# Side-chain changes in a nanobody modelled against a MoaD/ThiS family protein

The starting design was a 116-residue nanobody directed at a MoaD/ThiS family protein from Candidatus Cloacimonadota.

Target sequence: MNNRIFKAQRIVITYDRTLQLITDRESEECVVSQNTYFFFILASVLETYPEIKKRFPPGILGFTVNGVPPDDDTLLQDGDIVHFSIPTIGNYLIEGQ

Starting nanobody: EVQLVESGGGLVQAGGSLRLSCAASGSSVSTNVVGWYRQAPGKQRVVVASISSAIPPYYSNSVKGRFTISRDNAKNTVYLQMNSLKPEDTAVYYCWLLEGVRREYWGQGTQVTVSS

A model of the two together, with the target as the first chain:
């Protein structure tokens, strides 16, 4: 039996209105280890919703951790809010349909 | 029902190399984030490296240039090639898989011991 204690952290992932067209949800929770880097959540979102990469050019996707842009070494904490967005150009996605 | 089985750990002299393997079942290494963590005695478990199809592989600063993560999707297996090993690399190494954005899975770990 593995008795190692992992401190589970609940990360809230939120999506802007544009991304909700792909994710079909405003938010979801991710239960991860305390030492999880932001980039792992980014990678997981992109794997879970591959249409994001298909619809948007590289570098368009915006993201923040608790309202602040993360850096390469940003570690996530329990209760952190990771927000994903597409910069608004009015009806960009609607017209692109 | 996702299972991760690590292998390849052992005792090695400083400067040597080891290759760790993580065989996954119940979920795919090709469509999820997979990586390696390690836990040295008396320390917290920390990330070593990760791989996905969505972004370039990640490496912690302490292993960049020495460790390489890779995967074989046909075998559903992820590897960690560890070169130029140092005593500071002594730890239990854990395979880790994040399935979607919701659930992580851990292997049971493999011991790596680097003697001087």
């Amino acid at each position: 039996m593995n008795n190692r204690i992992f401190k589970a952290q609940r990360i809230v992932i939120t999506y802007d209105r544009t991304l909700q067209l792909i994710t079909d949800r405003e938010s979801e929770e991710c239960v991860v280890s305390q030492n999880t880097y932001f980039f792992f959540i980014l990678a997981s979102v992109l794997e879970t919703y591959p249409e994001i990469k298909k619809r948007f050019p590289p570098g368009i996707l915006g993201f923040t951790v608790n309202g602040v842009p993360p850096d390469d070494d940003t570690l996530l904490q329990d209760g952190d809010i990771v927000h994903f967005s597409i910069p608004t150009i009015g009806n960009y996605l609607i017209e692109g349909q | 029902e996702v299972q991760l089985v690590e292998s390849g750990g052992g005792l090695v002299q400083a400067g040597g190399s080891l290759r760790l393997s993580c065989a996954a079942s119940g979920s795919s290494v090709s469509t999820n984030v997979v990586g390696w963590y390690r836990q040295a005695p008396g320390k917290q478990r920390v990330v070593v490296a990760s791989i996905s199809s969505a972004i370039p592989p990640y490496y912690s600063n302490s292993v960049k240039g020495r460790f390489t993560i890779s995967r074989d999707n046909a075998k559903n297996t992820v590897y960690l090639q560890m070169n130029s090993l140092k005593p500071e690399d002594t730890a239990v190494y854990y395979c880790w898989l994040l399935e979607g954005v919701r659930r992580e899975y851990w292997g049971q770990g493999t011991q790596v011991t680097v003697s001087s």

All structures and outcomes described here were computed, and none was tested in the laboratory. Residues are numbered sequentially along each chain, not by an antibody scheme.

The nanobody lay across a target helix. Its Tyr37, Val47, Ser50, Tyr58 and Trp96 surrounded the target's Phe40, while Ser53 and Ala54 of the CDR2 loop hydrogen-bonded to the target's Glu47. In CDR3, Val101 reached between the helix and the neighbouring strands, and Glu104 bonded to the target's strand residue Ser33. Each mutant was made from, and compared with, the best design so far, called the parent sequence.

1. Val101→Thr, in CDR3, raised the predicted affinity. Threonine kept valine's contacts with the target's Ile13, Ser44 and Val45, reached Thr48, and hydrogen-bonded to Glu28, which valine had merely touched. A hydroxyl on a side chain of similar size probably suited this partly polar site. The change was carried forward.

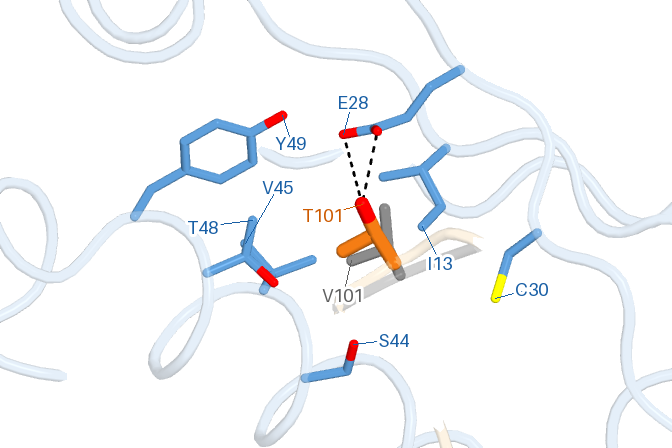
Val101→Thr near the target's Ile13, Glu28, Ser44 and Val45, with the old side chain gray, the new one orange and target residues blue. Each close-up shows one of several predicted models, with close polar atoms joined by dashes; the text follows the consensus of the predictions, so the two can differ.

2. With Gly100→Glu and Glu104→Lys, both in CDR3, the mutant was far less likely to bind, by the model. No reliable placement on the target emerged. In the parent sequence, Gly100 had bonded to the target's Ser44, and Glu104 to Val31 and Ser33. Either crowding at the glycine or the charge reversal could have been responsible.

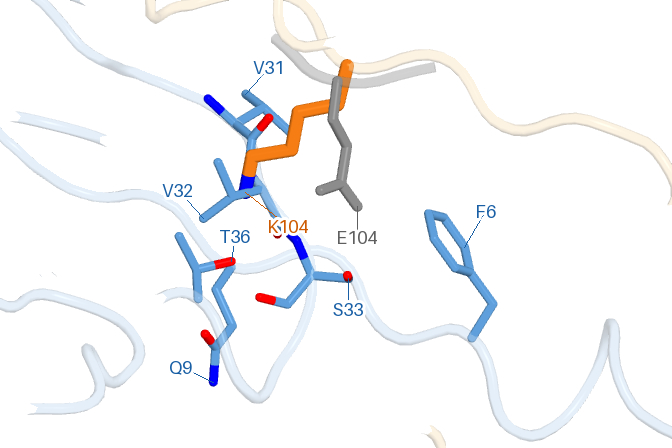
Glu104→Lys, superimposed on the earlier design's pose, near the target's Val31, Val32 and Ser33.

3. Gly100→Asn with Thr101→Phe was predicted to destabilize the complex greatly. Asparagine bonded to the target's Thr48 instead of Ser44, and phenylalanine reached Cys30 and Tyr49 but gave up the hydrogen bond to Glu28. Nanobody residues 102 to 104 lost their hold on the target's Val31, suggesting that one or both larger residues displaced the loop.

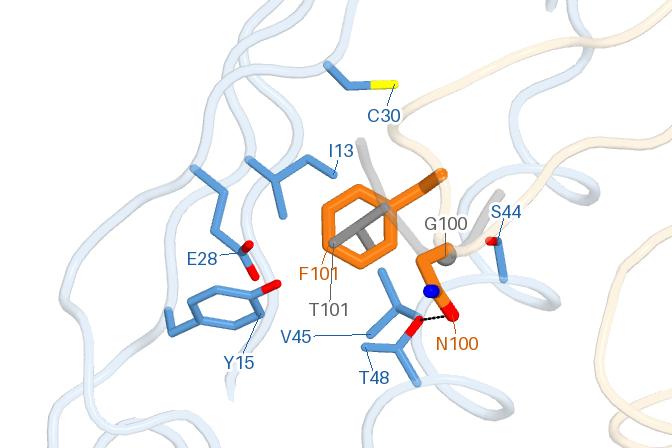
Gly100→Asn and Thr101→Phe near the target's Glu28, Cys30, Ser44 and Thr48.

4. Ser52→Tyr, in CDR2, gave a much lower predicted affinity. Serine had rested against the target's Glu47, whereas the ring lay against Phe39, Phe40 and Ala43. The nanobody's Ala54 lost contact with Ala43 and Glu47, and its Tyr58 with Phe39, so the ring seemed to gain its place at its neighbours' expense.

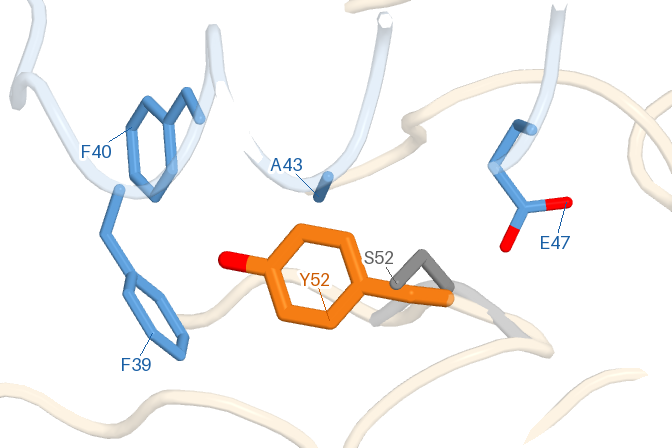
Ser52→Tyr near the target's Phe39, Phe40, Ala43 and Glu47.

5. The CDR3 pair Thr101→Pro and Arg103→Glu was expected to make a stronger binder. Proline stayed against the target's Ile13, Glu28, Val45 and Thr48, although threonine's hydrogen bonds were gone, and glutamate only grazed Val31, which arginine had contacted. Proline may have stiffened the loop in a useful shape, but the two effects could not be separated. Both changes entered the parent sequence.

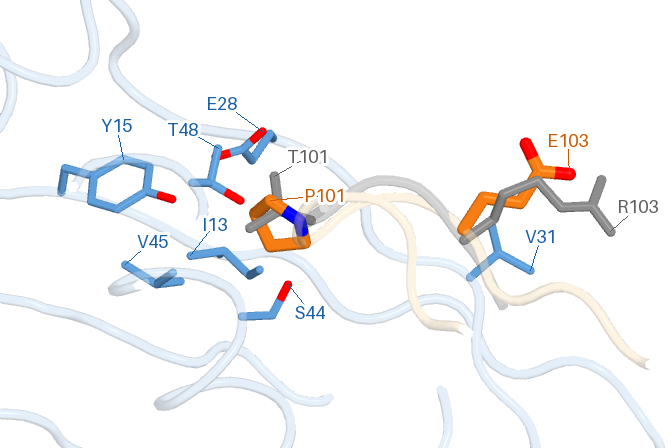
Thr101→Pro and Arg103→Glu near the target's Ile13, Glu28, Val31, Val45 and Thr48.

6. Thr31→Lys, in CDR1, left the predicted affinity about the same. Both residues only brushed the target's Glu47, so the positive charge found no salt bridge. A new backbone hydrogen bond between the nanobody's Ser53 and the target's Lys53 brought no evident benefit, and threonine was retained.

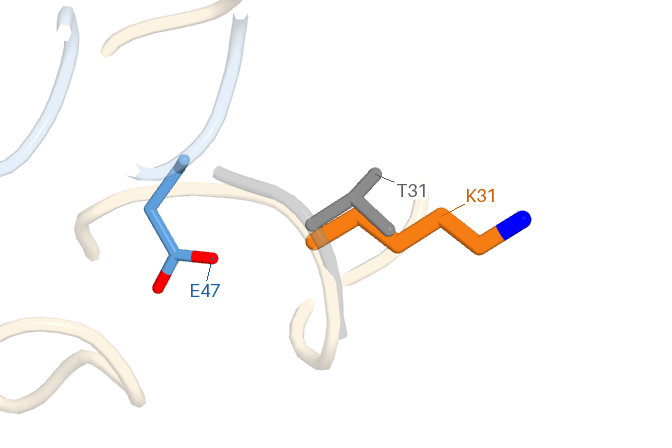
Thr31→Lys near the target's Glu47.

7. For Tyr58→His, at the end of CDR2, the predicted effect was negative. Tyrosine had lain against the target's aromatic cluster of Tyr37, Phe39 and Phe40, but histidine made no lasting contact. Its smaller, more polar ring was probably a poor cover for this hydrophobic surface.

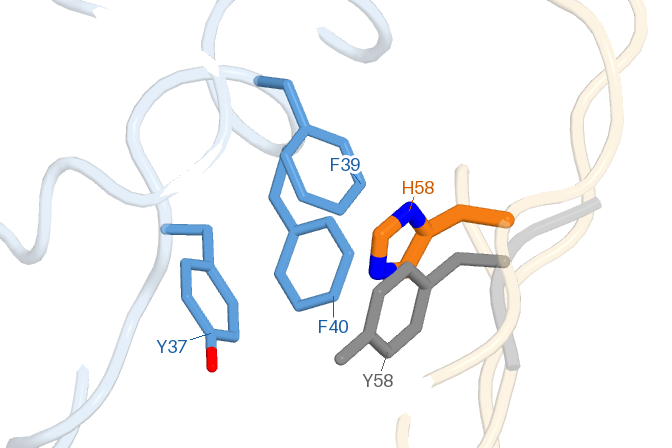
Tyr58→His near the target's Tyr37, Phe39 and Phe40.

8. Ser50→Asn with Ala54→Ile, both in CDR2, was expected to give a far weaker binder. Asparagine still met the target's Phe40. Isoleucine kept Leu46 and Glu47 but lost alanine's contact with Ala43 and its backbone bond to Glu47, and the nanobody's Ser52 also left Glu47. The loop appeared less well seated, though neither change could be blamed alone.

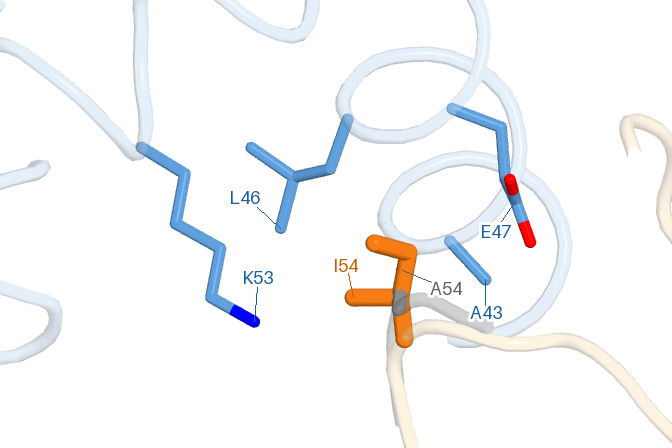
Ala54→Ile near the target's Ala43, Leu46, Glu47 and Lys53.

9. Ser30→Asn, in CDR1, had no appreciable predicted effect. Like serine, asparagine lay at the fringe of the interface and scarcely reached the target's Glu47. The parent sequence stayed as it was.

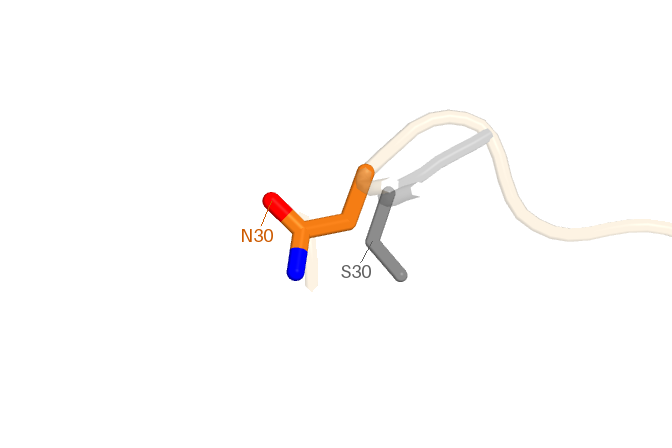
Ser30→Asn, with no target residue close enough to be drawn.

10. Ser52→Tyr, now in the parent sequence containing Pro101 and Glu103, lowered the predicted affinity, though less sharply than in mutant 4. The ring again exchanged the target's Glu47 for Phe39 and Ala43, and the nanobody's Ala54 lost its packing against Ala43, Leu46 and Glu47. The repetition suggested that bulk here pushed the loop tip off the helix.

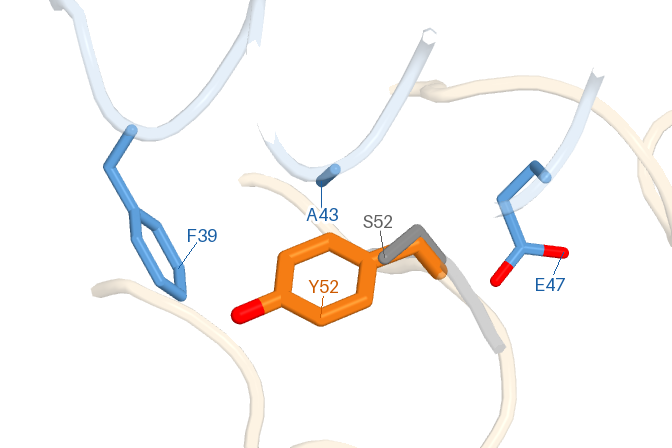
Ser52→Tyr near the target's Phe39, Ala43 and Glu47.

11. Pro101→Tyr made binding far less likely, by the model, which found no dependable pose. Proline had fitted among the target's Ile13, Glu28, Val45 and Thr48. Taken with the phenylalanine of mutant 3, this suggested a site that accepted compact residues but not an aromatic ring.

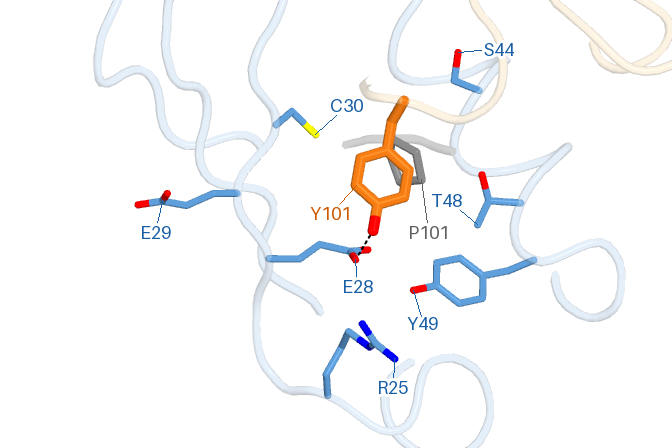
Pro101→Tyr near the target's Glu28, Cys30, Ser44 and Thr48.

12. Ser50→Tyr was predicted to destabilize the complex severely. Tyrosine touched the target's Phe40, as serine had, but the nanobody's Tyr58 lost Phe40 and its Ala54 lost Ala43. There was probably too little room for another ring beside Phe40.

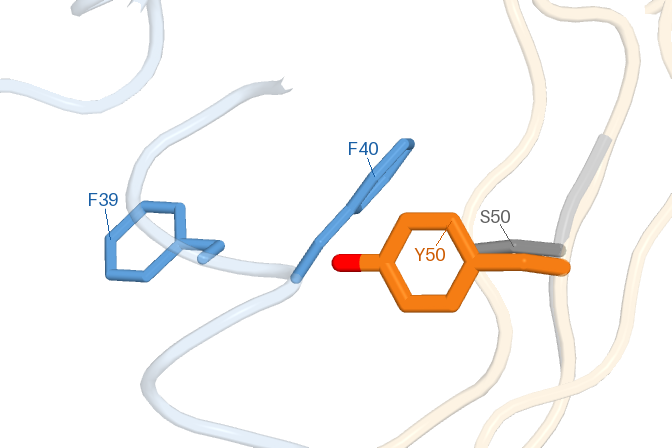
Ser50→Tyr near the target's Phe39 and Phe40.

13. For Glu104→Asp, in CDR3, the predicted effect was positive. Aspartate kept the contact with the target's Val32 and the bond to the Ser33 backbone, while adding hydrogen bonds to the Ser33 side chain and, backbone to backbone, to Val31. The nanobody's Trp106 now reached Ser33, and its Tyr37 bonded to the Asn35 backbone. The shorter acid probably drew CDR3 closer to the strand, outweighing the loss of the Ala54 bond to the target's Glu47 and of contacts with Phe40 (from Tyr58) and Glu28 (from Pro101). This mutant became the parent sequence.

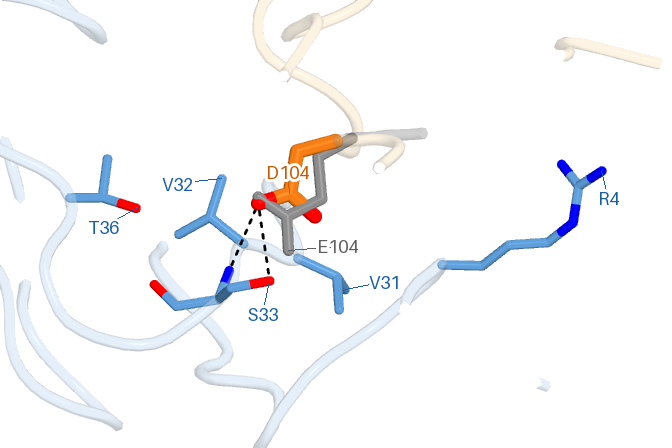
Glu104→Asp near the target's Val31, Val32 and Ser33.

14. After Ala54→Tyr, the predicted affinity was essentially unchanged. The ring lay along the target's Leu46, Glu47 and Lys53, but alanine's Ala43 contact and backbone bond to Lys53 were lost, as was the bond from the nanobody's Asp104 to Val31. The loop tip apparently had room for bulk without profiting from it, and alanine stayed.

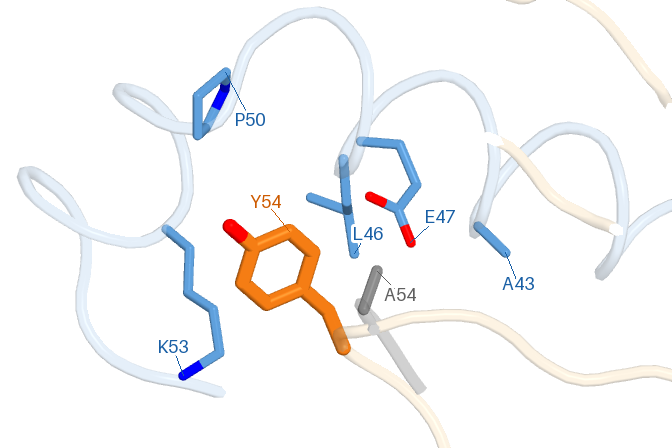
Ala54→Tyr near the target's Ala43, Leu46, Glu47 and Lys53.

15. Ser52→Gly was expected to give a weaker binder. Serine had only skimmed the target's Ala43 and Glu47, so direct contacts explained little. The nanobody's Ala54 regained its bond to Glu47 but left Ala43, and Tyr58 left the target's Tyr37. Serine may have held CDR2 in a shape that glycine loosened and tyrosine distorted.

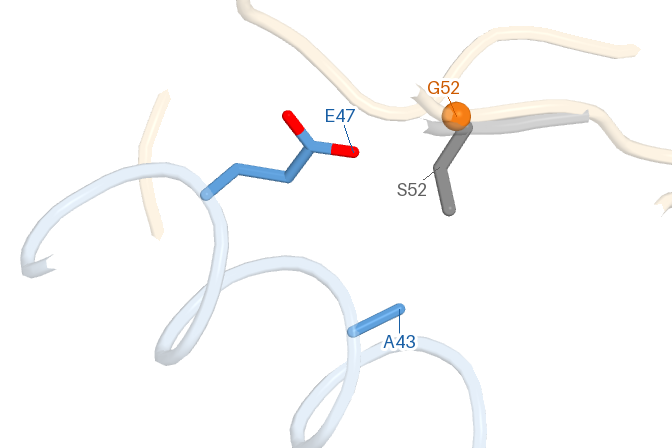
Ser52→Gly near the target's Ala43 and Glu47.

16. Thr31→Gly left the mutant about as likely to bind, by the model. Contact with the target's Glu47 was marginal before and after. As with lysine in mutant 6, the side chain here seemed to matter little, and the change was dropped.

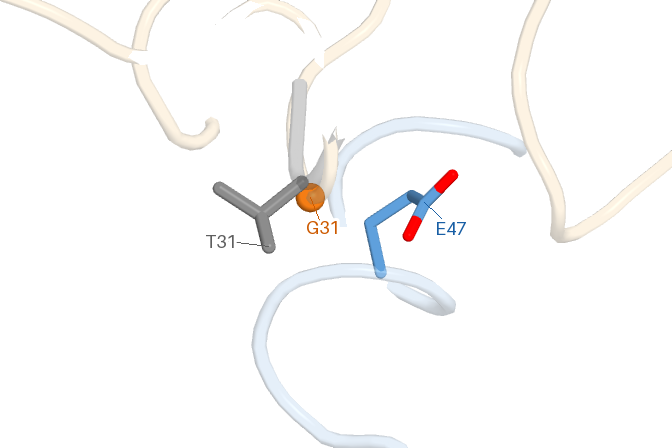
Thr31→Gly near the target's Glu47.

17. Together, Ser50→Val and Ile55→Leu had a neutral predicted effect. Valine kept the contact with the target's Phe40, and leucine extended isoleucine's Ala43 contact to Phe39 and Leu42. The nanobody's Tyr58 regained Phe40, and its Val33 made a backbone bond to Glu47. The added contacts did not translate into a gain, and neither change was kept.

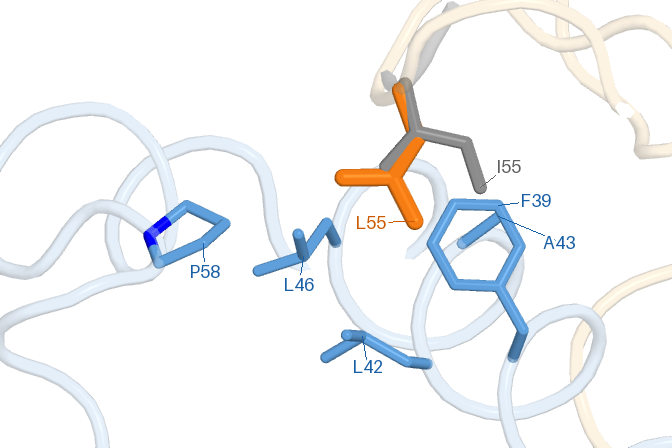
Ile55→Leu near the target's Phe39, Leu42 and Ala43.

18. Arg102→Tyr, in CDR3, was predicted neither to stabilize nor to destabilize the complex. Both residues paired with the target's Val31 through the backbone, which probably explained the tolerance. The nanobody's Pro101 slipped from Ile13 and Val45, while its Ala54 bonded to Glu47. Arginine was retained.

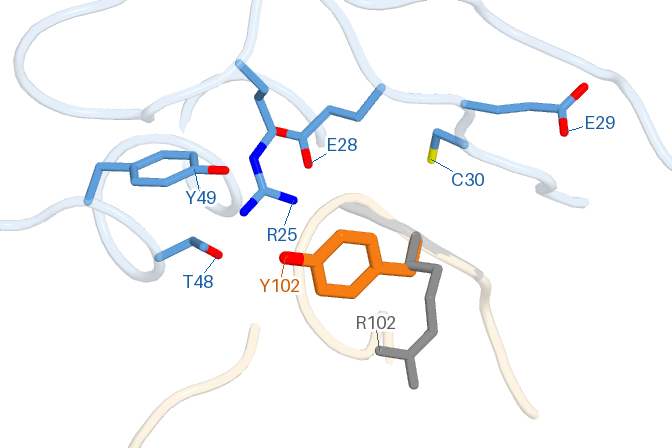
Arg102→Tyr near the target's Glu28, Glu29 and Cys30.

19. Tyr105→Asn, in CDR3, made little difference to the predicted affinity. Tyrosine had hardly reached the target's Asn3, and asparagine made no persistent contact, so little was at stake. The nanobody's Tyr58 gained a hydrogen bond to the target's Tyr37, but the change was not adopted.

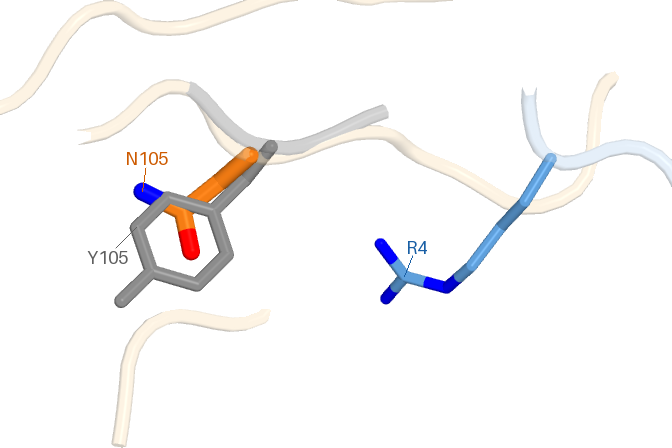
Tyr105→Asn near the target's Arg4.

The best design overall was mutant 13, which differed from the start by Val101→Pro, Arg103→Glu and Glu104→Asp. Its predicted affinity was far higher than that of the starting design, and its interface was modelled with confidence.

Final nanobody: EVQLVESGGGLVQAGGSLRLSCAASGSSVSTNVVGWYRQAPGKQRVVVASISSAIPPYYSNSVKGRFTISRDNAKNTVYLQMNSLKPEDTAVYYCWLLEGPREDYWGQGTQVTVSS

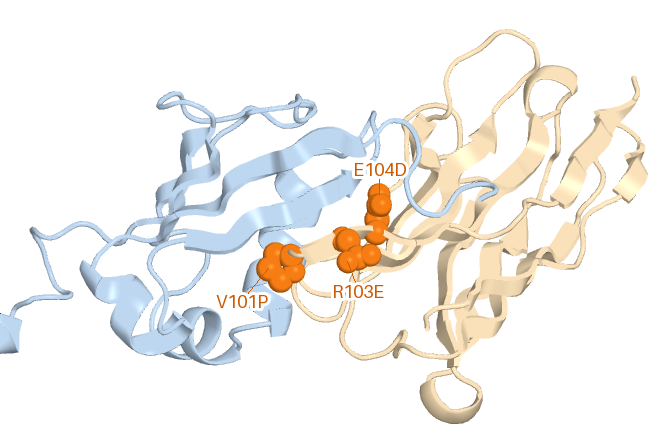
The final complex, with the target pale blue, the nanobody pale orange and the side chains that differ from the start as orange spheres.

Along the target's strands, the predictions favored a close-fitting CDR3. This meant a compact residue at nanobody position 101, against the target's Ile13, Val45 and Thr48, and a short acid at 104, bonded to Ser33. The best combination had Pro101, Glu103 and Asp104, with the backbones of residues 102 and 104 paired to the target's Val31. Gly100 was best left alone, although its replacements were only tried alongside other changes.

Along the helix, the predictions favored an aromatic tyrosine at nanobody position 58, serine at 52 and a small residue at 50. The nanobody's Val47 and Trp96 against the target's Phe40, and its Ser53 bonded to Glu47, persisted in the final design but were never varied. Positions 30, 31, 54, 102 and 105 tolerated the single changes tried, without predicted gain. The changes to avoid were aromatic rings at 50, 52 and 101, glycine at 52 and histidine at 58.